Shaping a minibinder for ribosomal protein bS6

How does a small protein grip a surface where oily side chains, charges and the edge of a β-sheet lie side by side? That is the problem posed by this site on bS6, a protein of the bacterial small ribosomal subunit. Covering nonpolar groups releases water, but polar groups buried along with them need new partners.

Target sequence: MRVYELVLVLKTSLSETNRKKLLETIKGFLPDFKIVKEEEWGQKPLAYSITREIAGYYLNWVFELKGELPKDFEKKLITNDNILRHLLLKKK

Starting binder, 82 residues: QRNYEILKRSADRAARRFGGDVRRTRERVTSLVKALRSAAESGDEAGFTEALIKAVGAMPPGTSIRIEFDEDNNLHLHVLPR

Predicted starting complex, target first:
């Protein structure tokens, strides 16, 4: 069993409904996983002002996978325009 | 705390200038991730959360970060450009 912690920073322009849809989409990228912890850290300022995004909506998941992390998982995250940043921590 | 803020500003300037300097970003986030390990080892859950937020904020937009702890608790940082 592999354990991961994921921090997602999403666009604050997403409605709550569209944010939940995006999170379900991201969960669909992971086979046979189990959420251990799911927290919404809420809107926080971003240090970067390169774009119009001066704040982000932070979420934190801790999840377990029975198998290997899909090799394209992180690429799918970085190619989604609604995900400003992510950090993936492999705990085991 | 002040060191994390300085790191974030420096990484932001570098990313704008060079389109996300992966090596420099990796070096700066490594120190923040060491803070993550220290907080985790001491059971400082609030400090761990703050360190995660600061680590993510130190990365250029559009970069992917994977952090792994191996069997000996050594930390490995992987930064993928967009």
């Amino acid at each position: 069993m592999r354990v991961y912690e994921l921090v997602l920073v999403l666009k604050t322009s997403l409605s709550e409904t569209n944010r939940k849809k995006l999170l379900e989409t991201i969960k669909g990228f992971l086979p046979d996983f189990k959420i251990v912890k799911e927290e919404e850290w809420g809107q926080k300022p971003l240090a970067y002002s390169i774009t119009r995004e001066i704040a982000g909506y932070y979420l934190n998941w801790v999840f377990e996978l029975k198998g290997e992390l899909p090799k394209d998982f992180e690429k799918k995250l970085i190619t989604n325009d609604n995900i400003l940043r992510h950090l993936l921590l492999k705990k085991k | 705390q002040r060191n994390y803020e300085i790191l974030k500003r420096s990484a932001d300037r570098a990313a704008r200038r060079f389109g996300g300097d992966v090596r420099r970003t990796r070096e700066r986030v490594t120190s923040l991730v060491k803070a993550l390990r220290s907080a985790a080892e001491s059971g400082d859950e609030a400090g761990f959360t703050e360190a995660l937020i600061k680590a993510v904020g130190a990365m250029p937009p559009g970069t992917s970060i994977r952090i792994e702890f191996d069997e000996d608790n050594n930390l490995h940082l992987h930064v993928l450009p967009r």

At the outset, the binder's third helix lies across target V7, W41 and Y58, while its first strand pairs with the backbone of target L88 and K90. All structures and binding effects here are computed, not measured. Each design alters the current lead, initially the starting binder, and its changes carry forward only if it takes over that role.

Binder V56, in the third helix, sits against target V7, V9, R85 and L87, and binder L80, in the second strand, against target E74. What do V56W and L80Y do?

Prediction: The calculation has no clear preference, and the current lead stays. The binder shifts, with tryptophan reaching target H86 and tyrosine hydrogen-bonding to target E74, while binder M59 loses its bond to target R85. These effects may cancel.

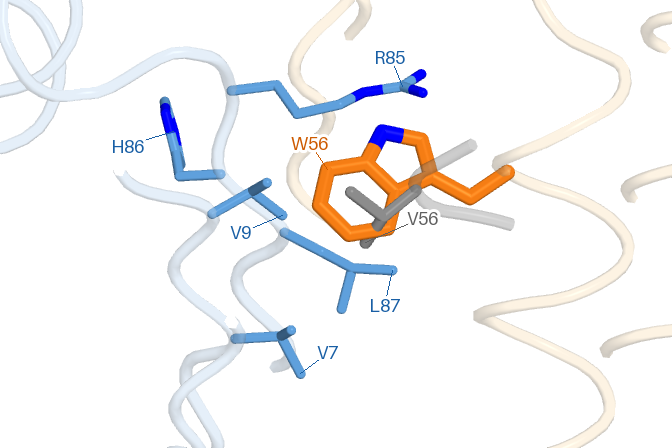
V56W, with the old side chain gray, the new one orange, and target V7, V9, R85, H86 and L87 blue. Dashes in these pictures mark polar contacts in a single prediction; only those that persist from model to model count as bonds in the text.

Binder loop residue P61 rests on target Y48 and I50, and first-strand F69 on target L89. How do P61D and F69Y fare?

Prediction: The design comes out about level and is set aside. Its placement on the target is too uncertain to interpret either new side chain.

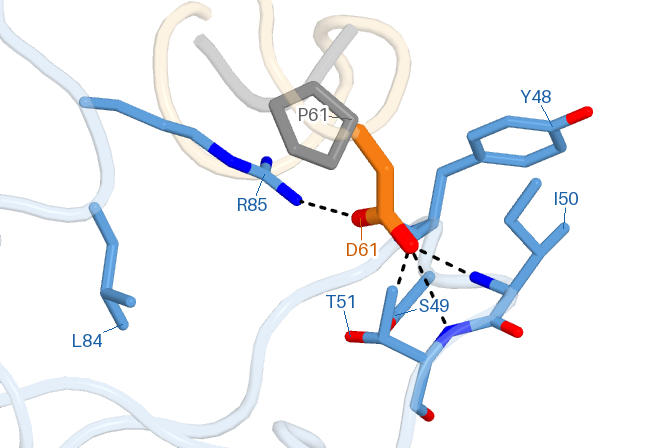
P61D beside target Y48, I50 and R85.

Binder D12, in the first helix, has no stable target contact. Binder I67, in the first strand, lies against target L87 and L89 and pairs with the neighboring backbone. What follows from D12Y and I67Q?

Prediction: The modelled interface deteriorates, so both are dropped. No reliable binding arrangement emerges. Polar glutamine probably suits the leucine patch poorly, though neither change is tested alone.

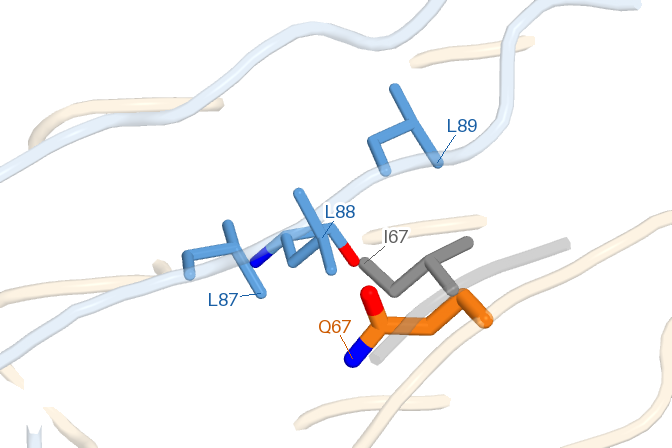
I67Q with target L87, L88 and L89.

Binder R16, in the first helix, makes no lasting contact, and loop residue A58 grazes target Y48. What is the effect of R16N and A58G?

Prediction: Little changes, and the current lead stands. Asparagine remains unengaged and glycine only brushes target A47 and Y48, suggesting that both positions are peripheral.

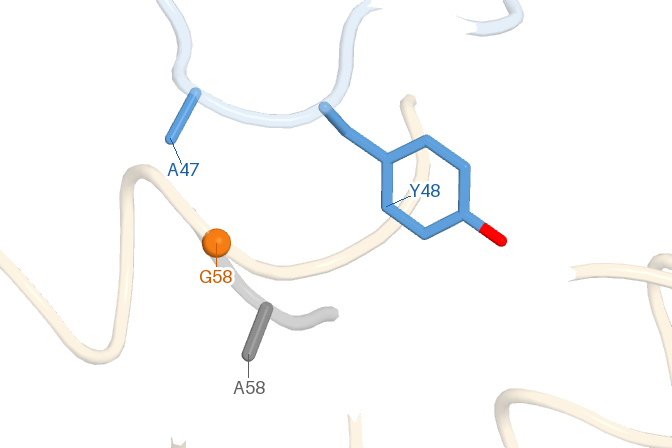
A58G near target A47 and Y48.

Binder E45, in the third helix, lies just within reach of target K37. What happens when E45Q removes its charge?

Prediction: There is no clear gain or loss, so glutamate stays. The variant cannot be placed reliably, leaving no structural explanation.

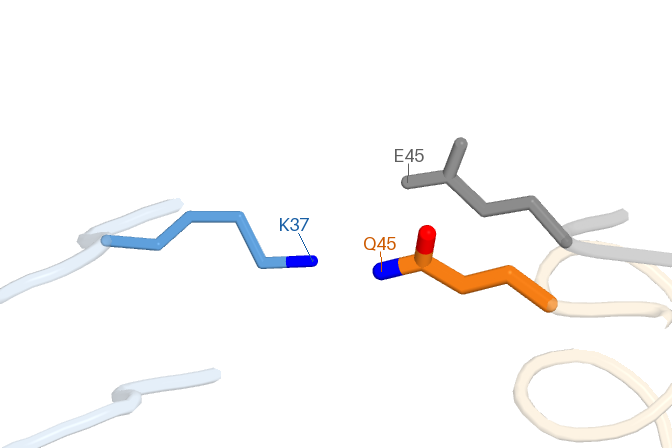
E45Q with target K37.

Binder P61 still meets target Y48 and I50, and binder F69 target L89. How do P61Y and F69D compare?

Prediction: They roughly tie with the current lead and are not kept. Tyrosine skims target Y48, and aspartate hardly reaches target K90 and K92. A new salt bridge from binder E68 to target K90 may help offset the lost packing.

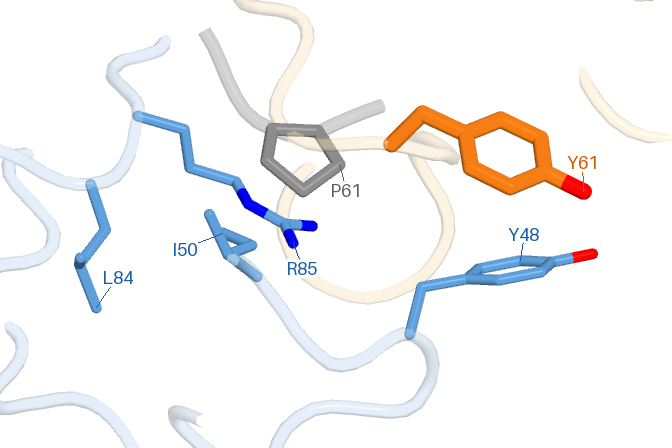
P61Y near target Y48, I50 and R85.

Binder G57, in the third helix, makes only glancing contact with target A47 and Y48. What does G57N do?

Prediction: The change is favored by the calculation, and this design becomes the current lead. Asparagine settles against target A47 and hydrogen-bonds to target Y58. Its small amide plausibly supplies a polar partner that glycine, lacking a side chain, cannot.

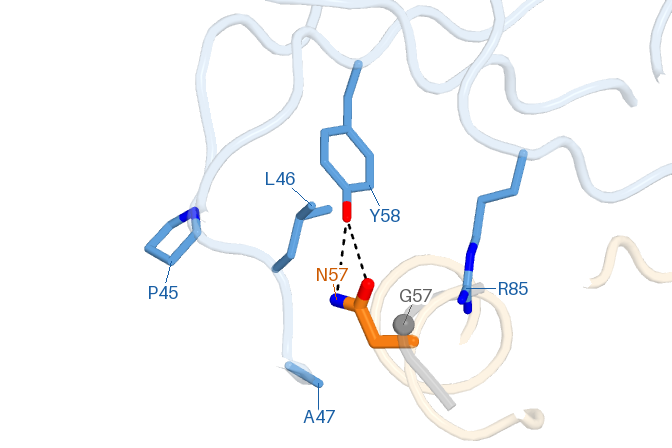
G57N among target L46, A47, Y58 and R85.

In the current lead, third-helix F48 only brushes target E5 and L89, while binder F69 leans on target L89. What comes of F48R and F69E?

Prediction: A large predicted gain makes this the current lead. Arginine forms a salt bridge with target E5, despite the positive target K91 nearby. Glutamate pairs its backbone with target K90 and lies against target K92. Complementary charges probably suit these margins better than aromatic rings, but the credit cannot be divided between the changes.

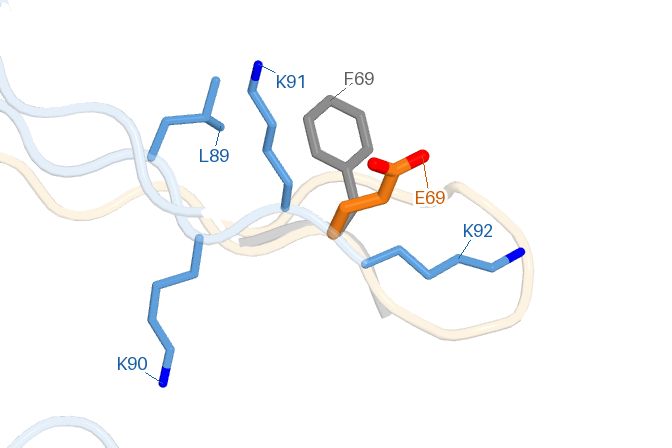
F69E alongside target L89, K90, K91 and K92.

Binder L80 now touches both E74 and I78 on a target helix. How does L80Y fare alone?

Prediction: It is disfavored by the calculation, so leucine remains. Tyrosine keeps those contacts and hydrogen-bonds to target E74, but binder N57 loses its hold on target P45, L46 and A47. The larger ring may disturb how the binder sits elsewhere.

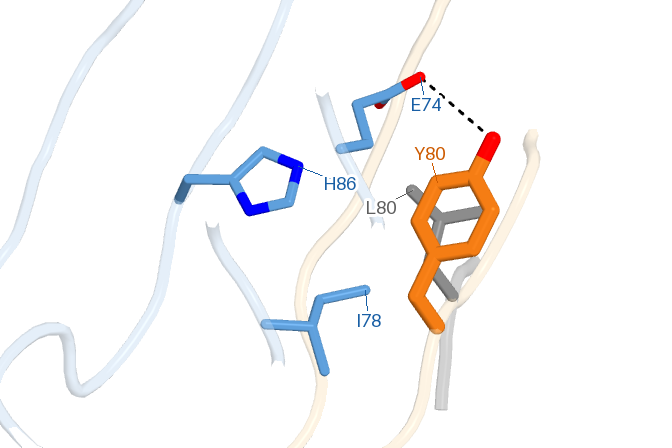
L80Y with target E74, I78 and H86.

Binder R48 bridges to target E5, and the backbone of loop residue M59 hydrogen-bonds to target R85. What do R48K and M59F bring?

Prediction: The modelled interface improves, and both enter the current lead. Those interactions persist, although lysine lies near the like charges of target K37 and K91. Binder L52 and V56 regain contact with target V7, so better seating of the helix may be responsible, through either change or both.

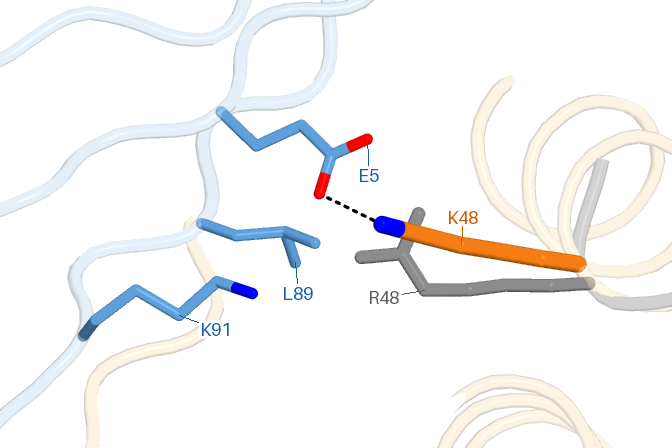
R48K near target E5, L89 and K91.

Binder E69 pairs with the backbone of target K90 and rests against target K92. What happens when E69K reverses its charge?

Prediction: The result is a predicted loss, and glutamate is retained. Lysine scarcely contacts target K90 and K91, the backbone pairing here disappears, and binder E68 loses its salt bridge to target K90. Repulsion from the target's lysine-rich tail is the likely cause.

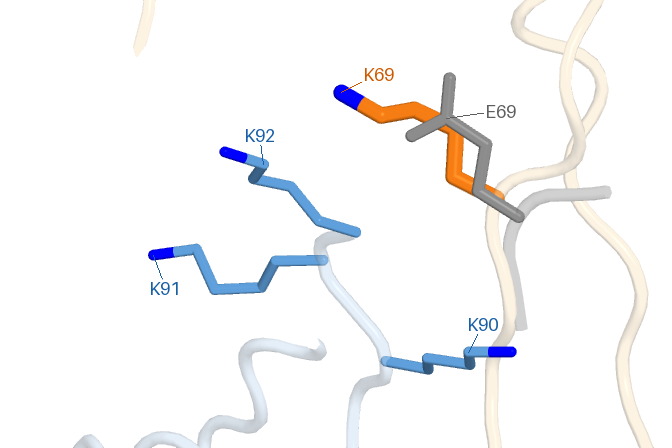
E69K beside target K90, K91 and K92.

Binder G20 occupies a loop with no consistent target contact. What is the effect of G20M?

Prediction: The calculation favors it, and M20 joins the current lead. Methionine also stays off the target, while the backbones of binder V56 and P60 gain hydrogen bonds to target R85. An indirect effect on the fold is possible, but local contacts do not explain the result.

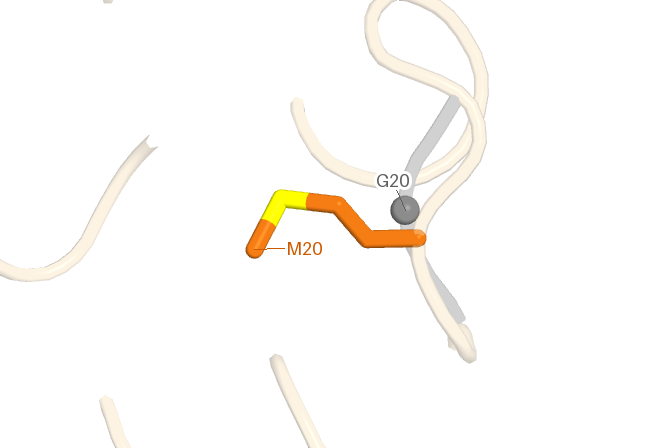
G20M, with no target residue close enough to be drawn.

Binder L80 continues to lie against target E74 and I78. How does L80D compare?

Prediction: The modelled interface is about as good as before, and the current lead is unchanged. Aspartate only grazes target I78, which suggests that leucine's packing is dispensable even though a bulkier residue can be costly.

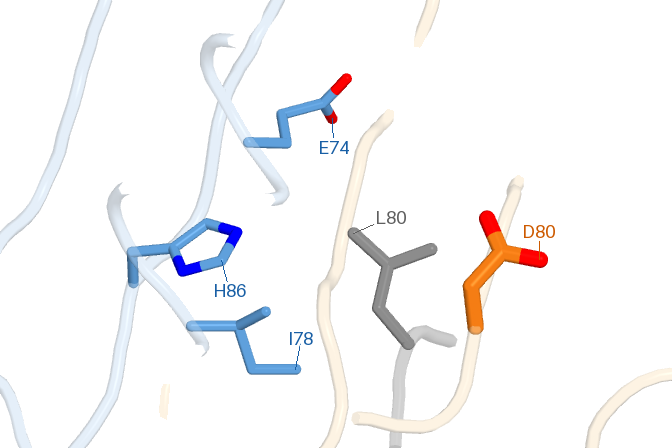
L80D near target E74, I78 and H86.

Binder N57 touches target L46 and hydrogen-bonds to target Y58, while the backbone of binder F59 bonds to target R85. What follows from N57V and F59I?

Prediction: The pair is strongly disfavored by the calculation and discarded. Isoleucine keeps the backbone bond and reaches target L87. Valine touches target Y58, but its side chain cannot hydrogen-bond, and binder V56, P60 and T63 lose backbone bonds to target R85. These polar losses probably matter, though either change could contribute.

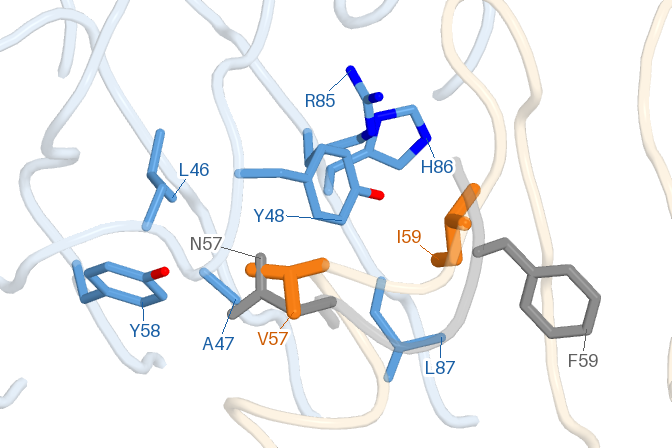
N57V and F59I with target L46, Y58, R85 and L87.

Binder A55, in the third helix, just reaches target L87, and binder N57 engages target L46 and Y58. What do A55Y and N57L do?

Prediction: The modelled interface deteriorates sharply, and neither is kept. Tyrosine finds no stable partner, and leucine meets target L46 and R85 without bonding to target Y58. The binder shifts, breaking its K48 salt bridge to target E5. This again suggests that asparagine matters, although the bulky tyrosine may share the blame.

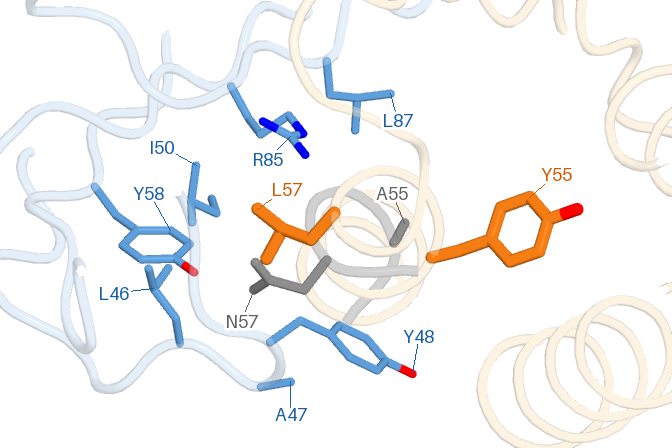
N57L and A55Y near target L46, Y58, R85 and L87.

Binder I67 covers target L87 and L89, and its strand neighbor E68 forms a salt bridge with target K90. What comes of shortening both through I67V and E68D?

Prediction: The calculation is largely indifferent, so the current lead holds. Valine gives up target L87 but keeps target L89 and the backbone pairing. Aspartate touches target K90 without the salt bridge. Strand pairing may matter more here than side-chain length.

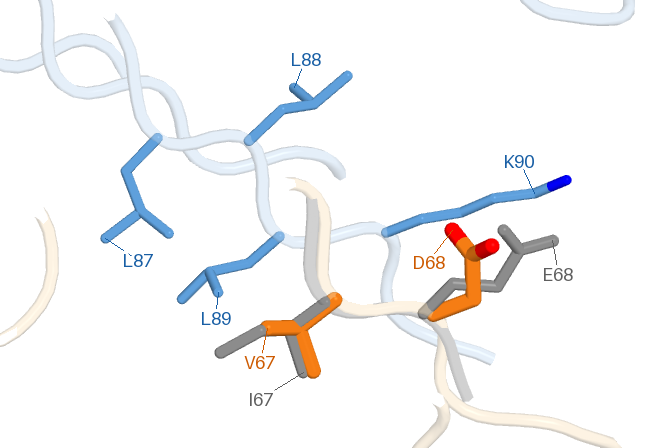
I67V and E68D along target L87, L88, L89 and K90.

Binder loop residue E71 hydrogen-bonds through its backbone to target K92. How does E71D fare?

Prediction: It makes no appreciable difference and is not adopted. Aspartate preserves both the charge and the bond, as expected for a contact made by the main chain.

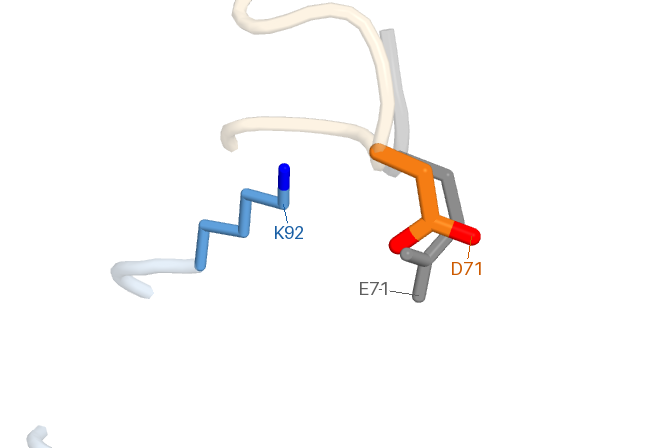
E71D beside target K92.

In the loop before the binder's first strand, P61 now touches target I54, and binder T63 hydrogen-bonds to target R85. What happens with P61G and T63K?

Prediction: The design is about even with the current lead, which stays. Glycine disengages, while lysine bonds to the backbone of target I78, N80 and I83 and pairs its own backbone with target H86. Lost packing and added loop flexibility may offset those bonds.

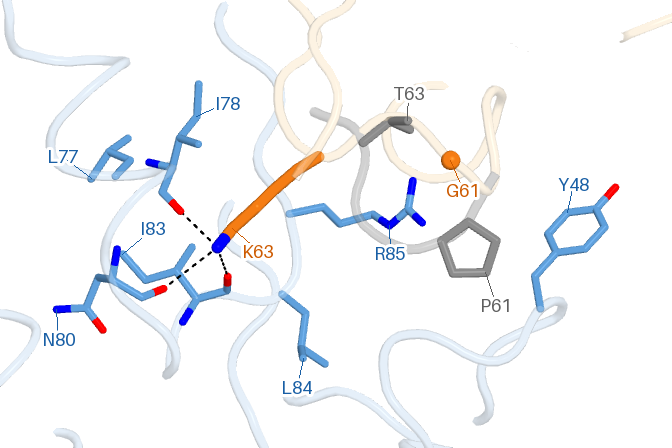
T63K and P61G with target Y48, I78, N80, I83 and R85.

Binder R66, in the first strand, forms a salt bridge with target E74 and lies against target L88 and K90. What does R66D do?

Prediction: The reversal is roughly neutral and is not carried forward. Aspartate keeps the same neighbors, facing a like charge at target E74 but bridging to target K90. A position between opposite charges can apparently accept either sign.

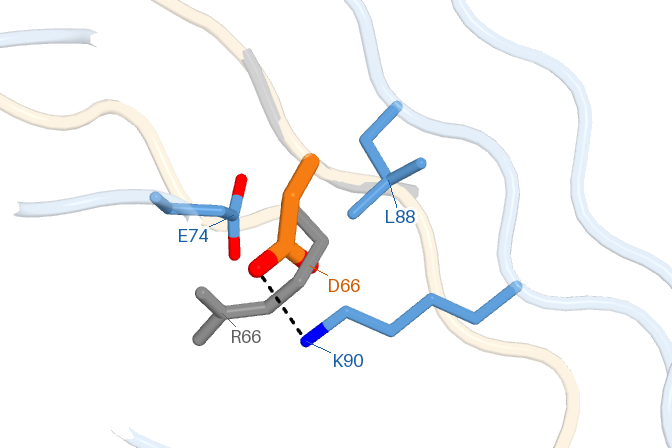
R66D among target E74, L88 and K90.

The best design overall carries G20M, F48K, G57N, M59F and F69E. It shows a large predicted gain over the start, with a confidently modelled interface.

Final sequence: QRNYEILKRSADRAARRFGMDVRRTRERVTSLVKALRSAAESGDEAGKTEALIKAVNAFPPGTSIRIEEDEDNNLHLHVLPR

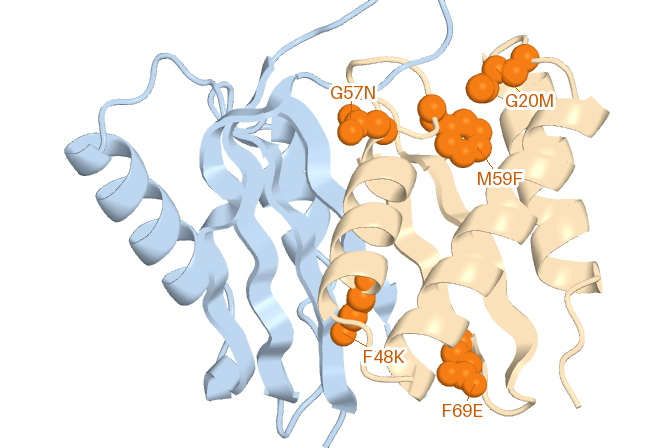
The final complex, with the target pale blue, the binder pale orange and side chains that differ from the start as orange spheres.

The predictions favor a binder that lays a helix over the target's sheet and a strand along its edge. Binder L52, I53 and V56 provide nonpolar cover for target V7, V9, W41 and L87. Binder I65, I67 and E69 pair with the backbone of target H86, L88 and K90, with isoleucine or valine suitable at 67, and the preceding binder loop offers its backbone to target R85.

Around that core, the calculation prefers asparagine at binder 57 for target Y58, a positive side chain at binder 48 for target E5, and glutamate at binder 69 beside the target's terminal lysines. Negative charge alone may not suffice there, since aspartate, tried alongside P61Y, brings no predicted gain. Binder M20 is favored for unclear reasons, F59 is favored only as part of a pair, and positions 61, 66, 68 and 71 appear tolerant. The predictions argue against lysine at binder 69 and tyrosine at 80 and, less directly because the changes come in pairs, against nonpolar replacements at 57 and glutamine at 67.